Designing a minibinder against odorant binding protein 5

The target is odorant binding protein 5 from Grapholitini.

Target sequence: MSFNNFVVFIAVCLSYSVQADSVANMKMKYLQYMLTCAEQHSVATTDLKEVTQQKMLKDDNVKCMFACVFKMTGMTDDEGNLSVEGIKQVTELVYANNPEKKAMSEDFIKACKHVNDEELTGEKKECQRAALIFKCSVENSASR

Starting binder sequence: MFEEFIEKLKKLNLSKEQMIRLIDELEEEIENGEPVGEVTDDPEIREVLKILLEIFQIFFGFLIQ

Predicted complex (target, then binder):
């Protein structure tokens, strides 16, 4: 076995190991971030149950909670805008070298990046944009 | 408030593998009903995590399925 073939074999094995853990890691990090952000923004369990029923973010504290979550996950940048690079990085981390998942993330970006162009005024712009992001994601999942 | 809930969850001292199994149990419950409380049967922990996982599925549906 040549060193070049051995190095390629090791890189492939590490890639599979990272990919298998990455889905589970993403879910656990998401749960951790949601709990942290919910506590930080004084969100109640009943508020979150309402989100599951209505599939939208209504109250300001819930909107700000999800702005916090999206920023911590890298889905949005420091300004609270959808991060094209961030979404691509999350997709690659979870599903390394997966053309189907890459295409799905690109479709989401194309469908939803317009939320960055919404002119928002006043306070809590990042919270308002988080609600637009959530709404767009729900609308683009409904065809399934 | 979630501060007390977070402390309760930490006290379970779940390993990474146990947490993954709990997530799998809760996702199966969301999809199929009848719970399997193998990791924990604490109703508050299961209900809160189930709500959060439902939200995860609602938002990340474009990516995970």
């Amino acid at each position: 076995m040549s060193f070049n073939n051995f190095v390629v074999f090791i890189a492939v094995c590490l890639s599979y190991s990272v990919q298998a853990d990455s889905v589970a890691n993403m879910k656990m990090k998401y749960l951790q971030y949601m709990l942290t952000c919910a506590e930080q923004h004084s969100v109640a369990t009943t508020d979150l149950k309402e989100v599951t029923q209505q599939k939208m973010l209504k109250d300001d504290n819930v909107k700000c909670m999800f702005a916090c979550v999206f920023k911590m996950t890298g889905m949005t940048d420091d300004e609270g805008n959808l991060s094209v690079e961030g979404i691509k990085q999350v997709t690659e981390l979870v599903y390394a070298n997966n053309p189907e998942k890459k295409a799905m993330s690109e479709d989401f970006i194309k469908a939803c990046k317009h939320v960055n162009d919404e002119e928002l005024t006043g306070e809590k712009k990042e919270c308002q944009r988080a609600a637009l992001i959530f709404k767009c994601s729900v609308e683009n999942s409904a065809s399934r | 408030m979630f501060e007390e809930f977070i402390e309760k969850l930490k006290k379970l001292n779940l390993s990474k593998e146990q947490m993954i199994r709990l997530i799998d149990e809760l996702e199966e419950e969301i999809e199929n009903g009848e719970p399997v409380g193998e990791v924990t049967d604490d109703p508050e922990i299961r209900e809160v995590l189930k709500i959060l996982l439902e939200i995860f599925q609602i938002f990340f549906g474009f990516l995970i399925q």

All structures and outcomes described here are computational predictions, not measurements.

1. The edit is Leu52 to Trp, in binder helix 3, where leucine rests against target Leu31, Met34 and Leu35. Compared with the starting design, predicted binding is judged far worse, so the start remains the working design. Tryptophan keeps those partners and adds target Tyr30 and Leu48, but binder Phe2 loses target Leu35, Glu39 and Leu48. The larger ring may displace helix 1.

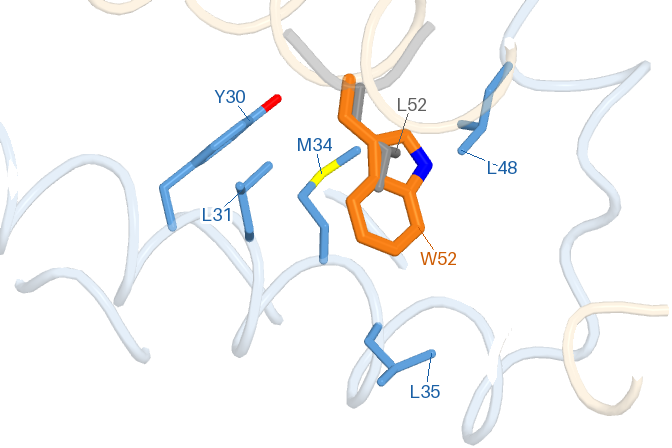
Leu52 to Trp, with the old side chain gray, the new one orange, and target Tyr30, Leu31, Met34, Leu35 and Leu48 blue. Here and below, any dashes link polar atoms that lie close in one sampled model; a bond that most other predictions lack is treated as absent in the text.

2. The edits are Lys16 to Ile in helix 2, and Ile51 to His and Ile55 to Phe in helix 3. Lysine meets target Asp21, Asn25 and Met28; both isoleucines touch target Leu48, and Ile55 extends to target Phe66 and Phe134. The variant is predicted to be a far weaker binder and is dropped. Ile16 loses lysine's salt bridge and hydrogen bond, His51 trades target Leu48 for a hydrogen bond to Thr52, and Phe55 loses target Phe134. Any of these could contribute.

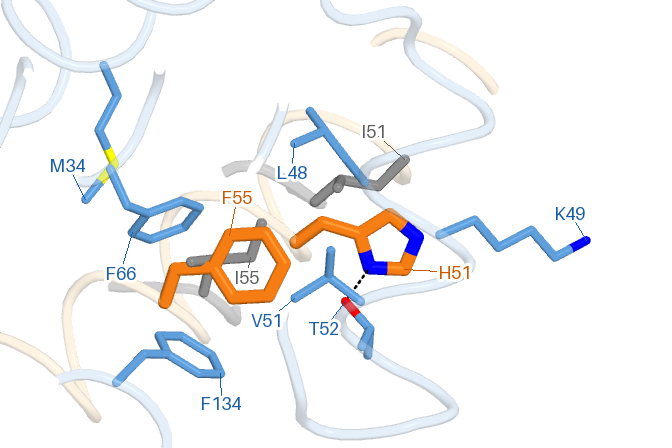
Ile55 to Phe and Ile51 to His, with target Leu48, Lys49, Thr52, Phe66 and Phe134.

3. Phe60 to Asn alters the binder's C-terminal loop, where the ring touches target Tyr30 and Met75. The modelled variant engages the target about as strongly as the working design, which is retained. Asparagine keeps only Tyr30, but binder Phe59 gains target Tyr30 and Phe66, perhaps compensating.

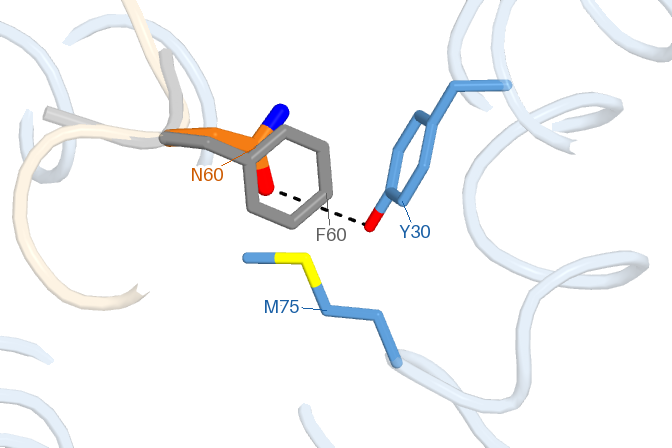
Phe60 to Asn, with target Tyr30 and Met75.

4. Gln65 to Glu changes the binder's last residue, which only grazes target Lys101 and Met104. Predicted engagement is comparable, and glutamine stays. Glutamate remains just as peripheral, apparently gaining little from the nearby positive charge.

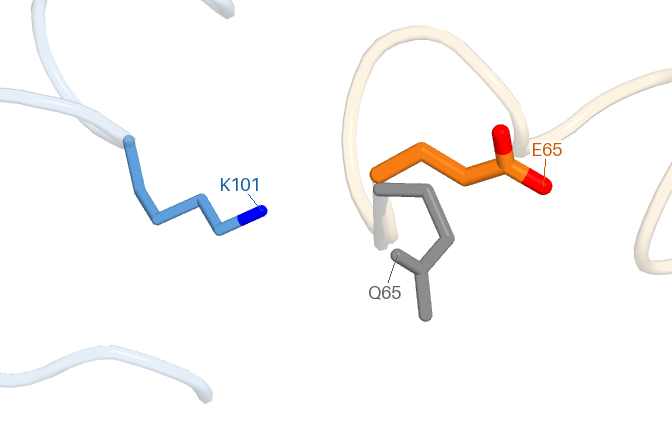
Gln65 to Glu, with target Lys101.

5. The edits are Phe2 to Met, Phe59 to Ala and Phe62 to Tyr. In helix 1, Phe2 covers a target patch from Leu35 to Leu48; Phe59, ending helix 3, meets target residues including Phe70, Met75 and Phe134; loop residue Phe62 touches target Phe108. Together they confer improved predicted binding and form the new working design. Met2 and Ala59 touch less, but Tyr62 adds target Met75, Ile87 and Ser105, and binder Phe60 gains target Val69 and Phe70. Alanine may make room for that neighbouring ring, although no edit is isolated.

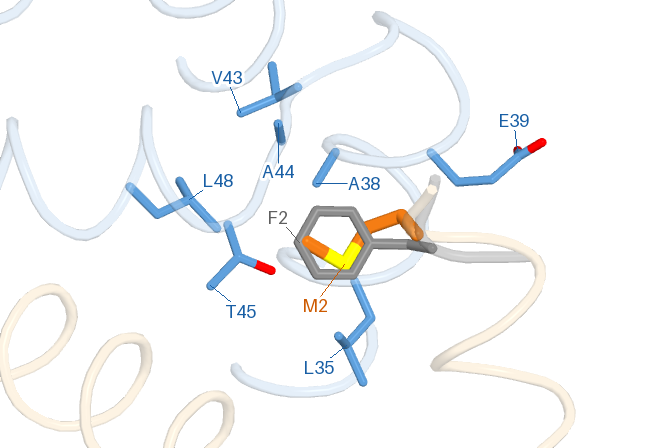
Phe2 to Met, with target Leu35, Ala38, Glu39, Thr45 and Leu48.

6. Leu53 to Phe enlarges a helix 3 residue lying against target Leu31. The edit seems to hurt predicted binding, so leucine stays. The ring still touches Leu31, as binder Leu49 and Leu52 now also do, so the contacts do not explain the decline.

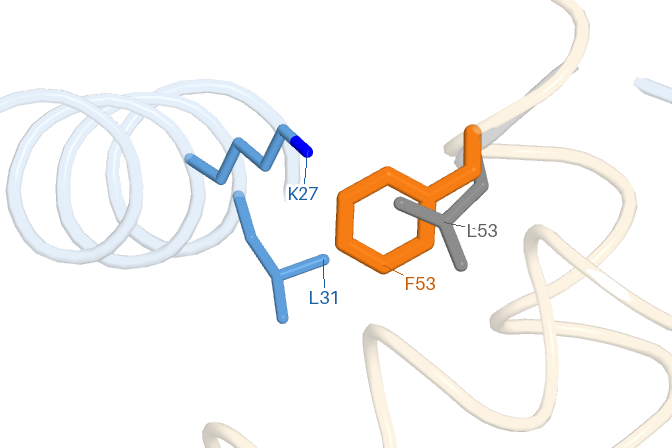
Leu53 to Phe, with target Lys27 and Leu31.

7. Ile58 to Lys replaces a helix 3 contact with target Lys55 and Phe134. Predicted binding is judged equivalent, and isoleucine stays. Lysine reaches target Val138 and forms backbone hydrogen bonds with Thr52 and Ser137. Losing the salt bridge between binder Glu47 and target Lys49 may offset these gains.

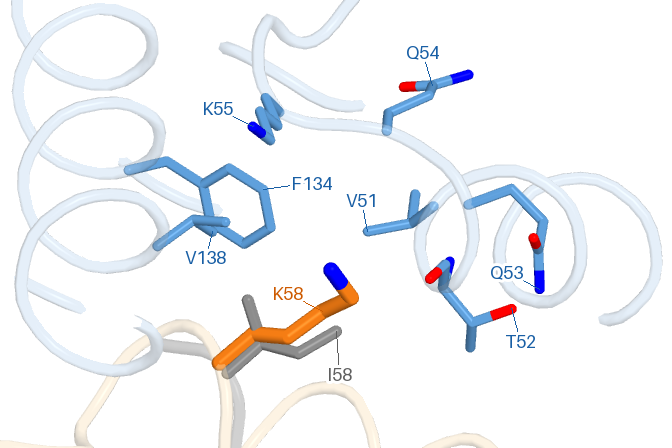
Ile58 to Lys, with target Thr52, Lys55, Phe134 and Val138.

8. Lys16 to Gln neutralizes a residue that hydrogen-bonds to target Asn25 and leans on Met28. The variant is predicted to be an equally effective binder and is not adopted. Glutamine preserves both interactions, suggesting that a long polar side chain suffices without charge.

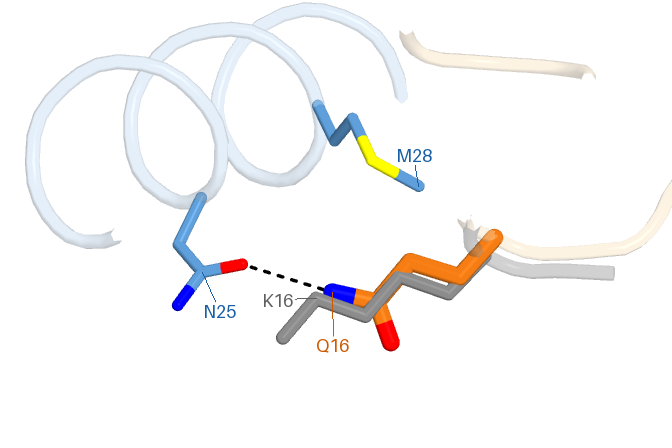
Lys16 to Gln, with target Asn25 and Met28.

9. Ile20 to Val shortens a helix 2 residue touching target Ala24 and Met28. The modelled variant engages the target about as strongly as before, and isoleucine stays. Valine keeps only Met28, so the Ala24 contact appears dispensable.

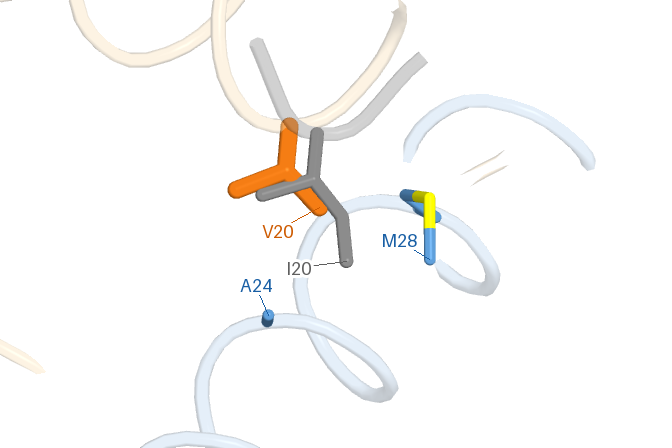
Ile20 to Val, with target Ala24 and Met28.

10. The edits are Leu53 to Arg, Ile58 to Leu and Ile64 to Val. Leu53 touches target Leu31, Ile58 meets target Lys55 and Phe134, and loop residue Ile64 makes only glancing contact. Predicted engagement is reduced, and none is kept. Leu58 and Val64 gain contacts, but Arg53 leaves Leu31 for target Lys27. Repulsion between these positive charges is a plausible, unisolated cause.

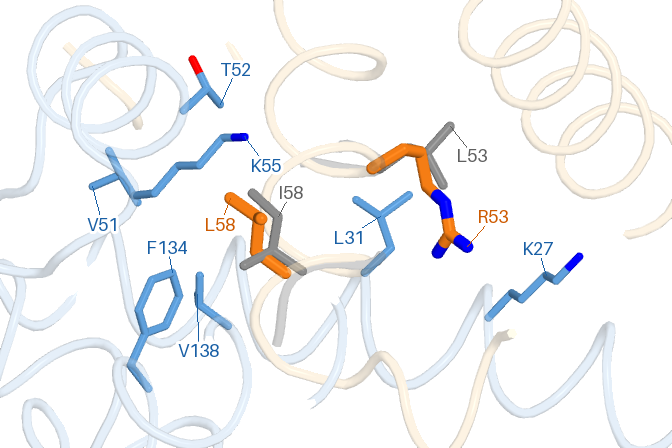
Ile58 to Leu and Leu53 to Arg, with target Lys27, Leu31, Lys55 and Phe134.

11. Tyr62 to Glu replaces the ring lying among target Met75, Ile87, Ser105 and Phe108. It confers essentially no change in predicted binding, and tyrosine stays. Glutamate instead touches target Met104 and forms a backbone hydrogen bond with Lys101. The loop seems able to adopt an alternative arrangement.

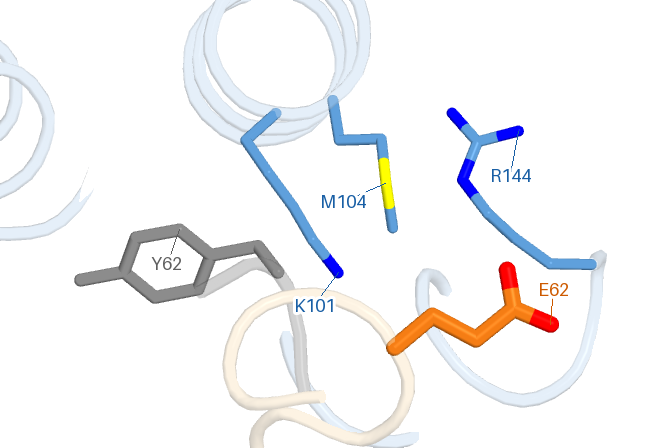
Tyr62 to Glu, with the old binder overlaid on the new pose beside target Lys101, Met104 and Arg144.

12. Phe5 to Tyr adds a hydroxyl to a helix 1 ring resting on target Leu35. This seems to hurt predicted binding, so phenylalanine stays. Tyrosine has no consistent target contact, perhaps because its hydroxyl favors water over this nonpolar surface.

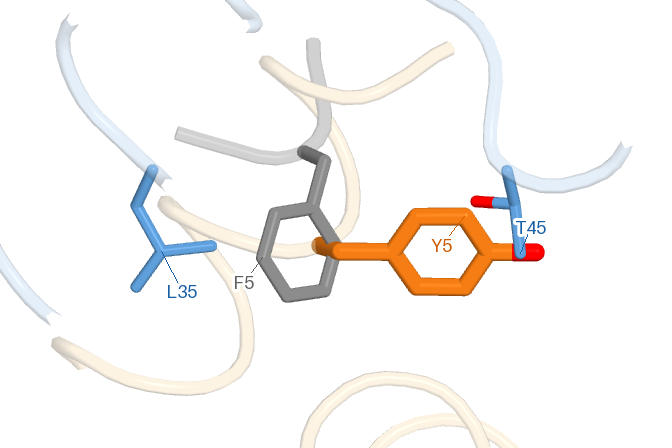
Phe5 to Tyr, with target Leu35 and Thr45.

13. The edits are Leu9 to Gln, Lys16 to Gly and Phe60 to Ile. Leu9, in helix 1, skims target Leu35; Lys16 meets target Asn25 and Met28; Phe60 sits among target Tyr30, Val69, Phe70, Thr73 and Met75. Predicted binding is judged far worse, and the variant is dropped. Gln9 stays marginal, Gly16 loses the hydrogen bond, and Ile60 retains only Tyr30. Vacating that pocket and putting flexible glycine in a helix could both be costly.

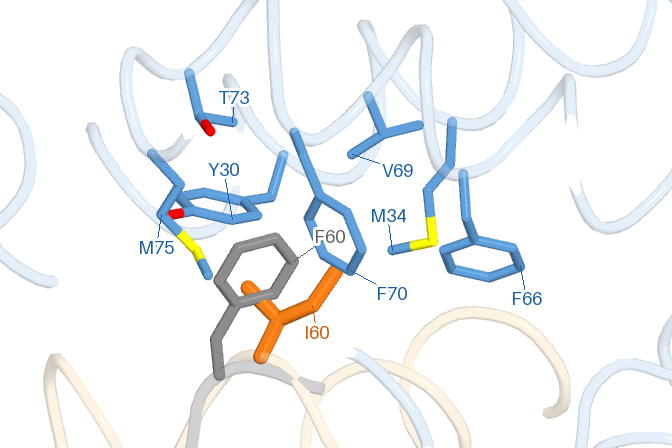
Phe60 to Ile, with target Tyr30, Val69, Phe70, Thr73 and Met75.

14. Ile20 to Trp enlarges the residue facing target Ala24 and Met28. The variant is predicted to be a similarly effective binder, and isoleucine stays. Tryptophan has the same partners, suggesting that there is room for extra bulk but little reward.

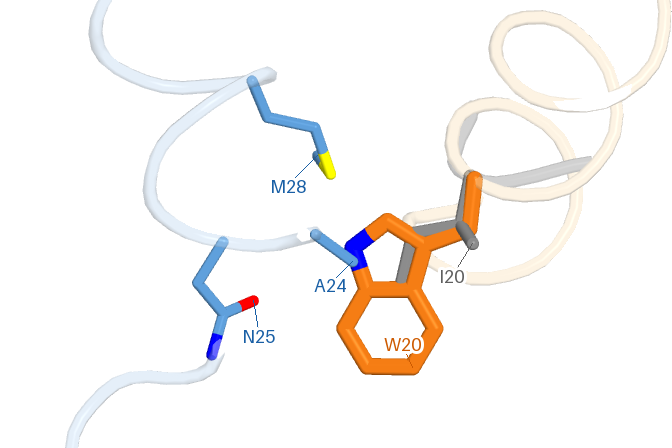
Ile20 to Trp, with target Ala24, Asn25 and Met28.

15. Gly61 to Pro changes a loop residue that merely brushes target Met104. The modelled variant engages the target more strongly and becomes the working design. Proline nestles against target Phe108, Ser137, Asn140 and Ser141. Its ring probably fills unused space and may also stiffen the loop, lowering the cost of ordering it.

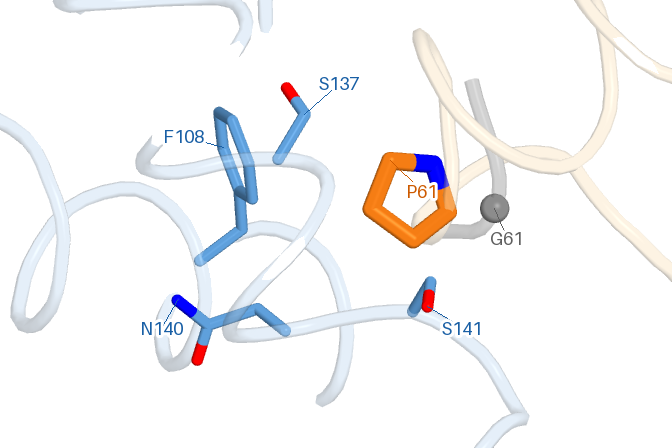
Gly61 to Pro, with target Phe108, Ser137, Asn140 and Ser141.

16. Glu38 to Thr alters the loop between binder helices 2 and 3, with no lasting target contact. Predicted engagement is comparable, and glutamate stays. Threonine also finds no partner, which likely explains the indifference.

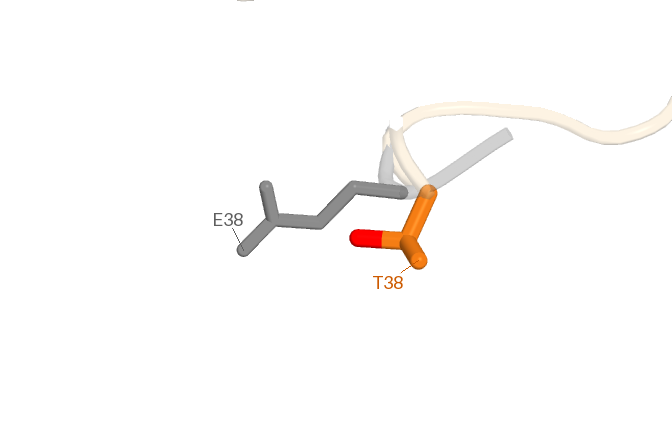
Glu38 to Thr, with no target residue close enough to draw.

17. The edits are Phe5 to Trp, Leu52 to Gly and Gln65 to Glu. Phe5 touches target Leu35, Leu52 meets target Leu31, Met34 and Leu35, and Gln65 now lies against target Val23 and Tyr95. They confer greatly diminished predicted binding and are dropped. Trp5 keeps Leu35, while Gly52 and Glu65 make only backbone hydrogen bonds, with target Tyr30 and Tyr95 respectively. Losing leucine's hydrophobic contacts is the likeliest cause, though it is not isolated.

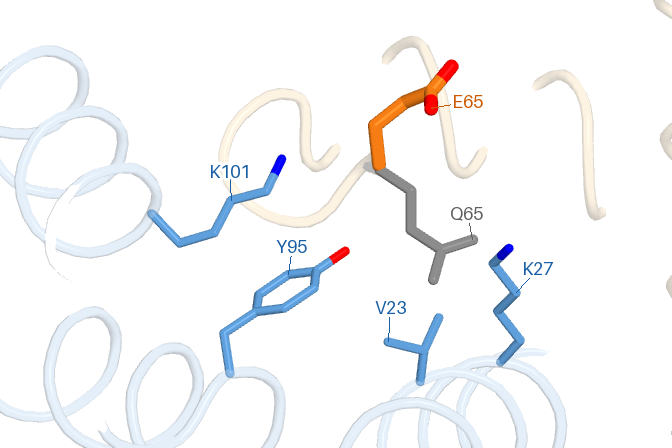
Gln65 to Glu, with target Val23, Lys27, Tyr95 and Lys101.

18. Ile64 to Phe changes a loop residue that has a backbone hydrogen bond with target Lys101. The edit seems to hurt predicted binding, so isoleucine stays. That bond disappears and the ring meets target Met26, Lys27 and Tyr30, possibly competing with binder Phe56, which loses Met26.

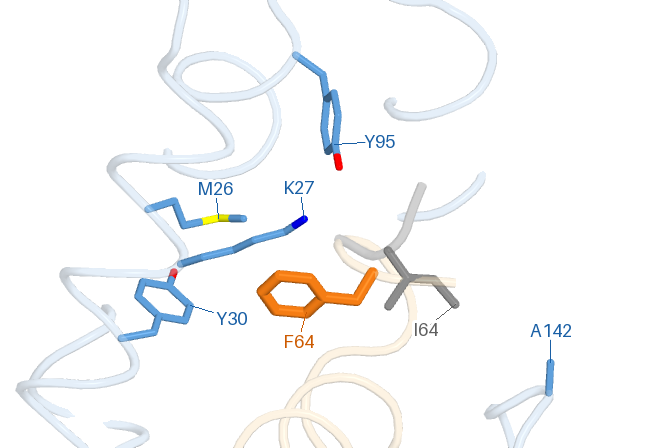
Ile64 to Phe, with target Met26, Lys27, Tyr30 and Tyr95.

The best design carries Phe2 to Met, Phe59 to Ala, Gly61 to Pro and Phe62 to Tyr, and is predicted to bind far better than the start.

Final binder sequence: MMEEFIEKLKKLNLSKEQMIRLIDELEEEIENGEPVGEVTDDPEIREVLKILLEIFQIAFPYLIQ

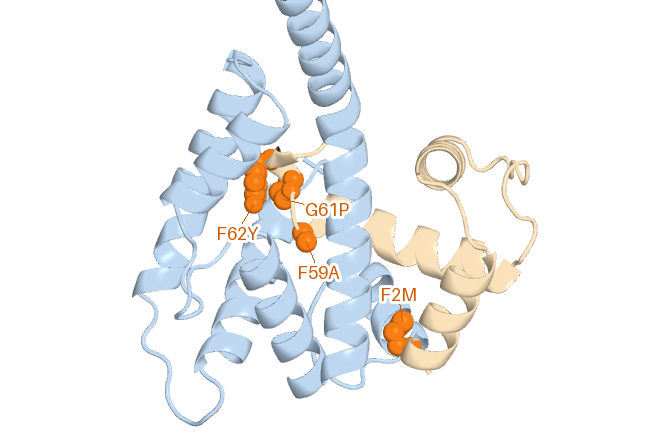
The final complex, with the target pale blue, the binder pale orange, and side chains that differ from the start as orange spheres.

The predictions favor a largely hydrophobic interface carried by binder helix 3 and the following loop. Leucines at 52 and 53 suit the surface around target Leu31, with Ile55 reaching target Phe66 and Phe56 against target Tyr30. Proline is favored at 61, beside target Phe108. Small Ala59 with aromatic Phe60 also appears to fit, though that evidence comes from combined edits. Support comes from Phe5 on target Leu35 and a long hydrogen-bonding residue at 16 facing target Asn25. Binder positions 20, 38, 58 and 62 tolerate the single edits tried.

The predictions disfavor larger aromatic rings at 52, 53 and 64, and tyrosine at 5. Less certainly, they argue against glycine at helical positions 16 and 52, and positive charge at 53 near target Lys27.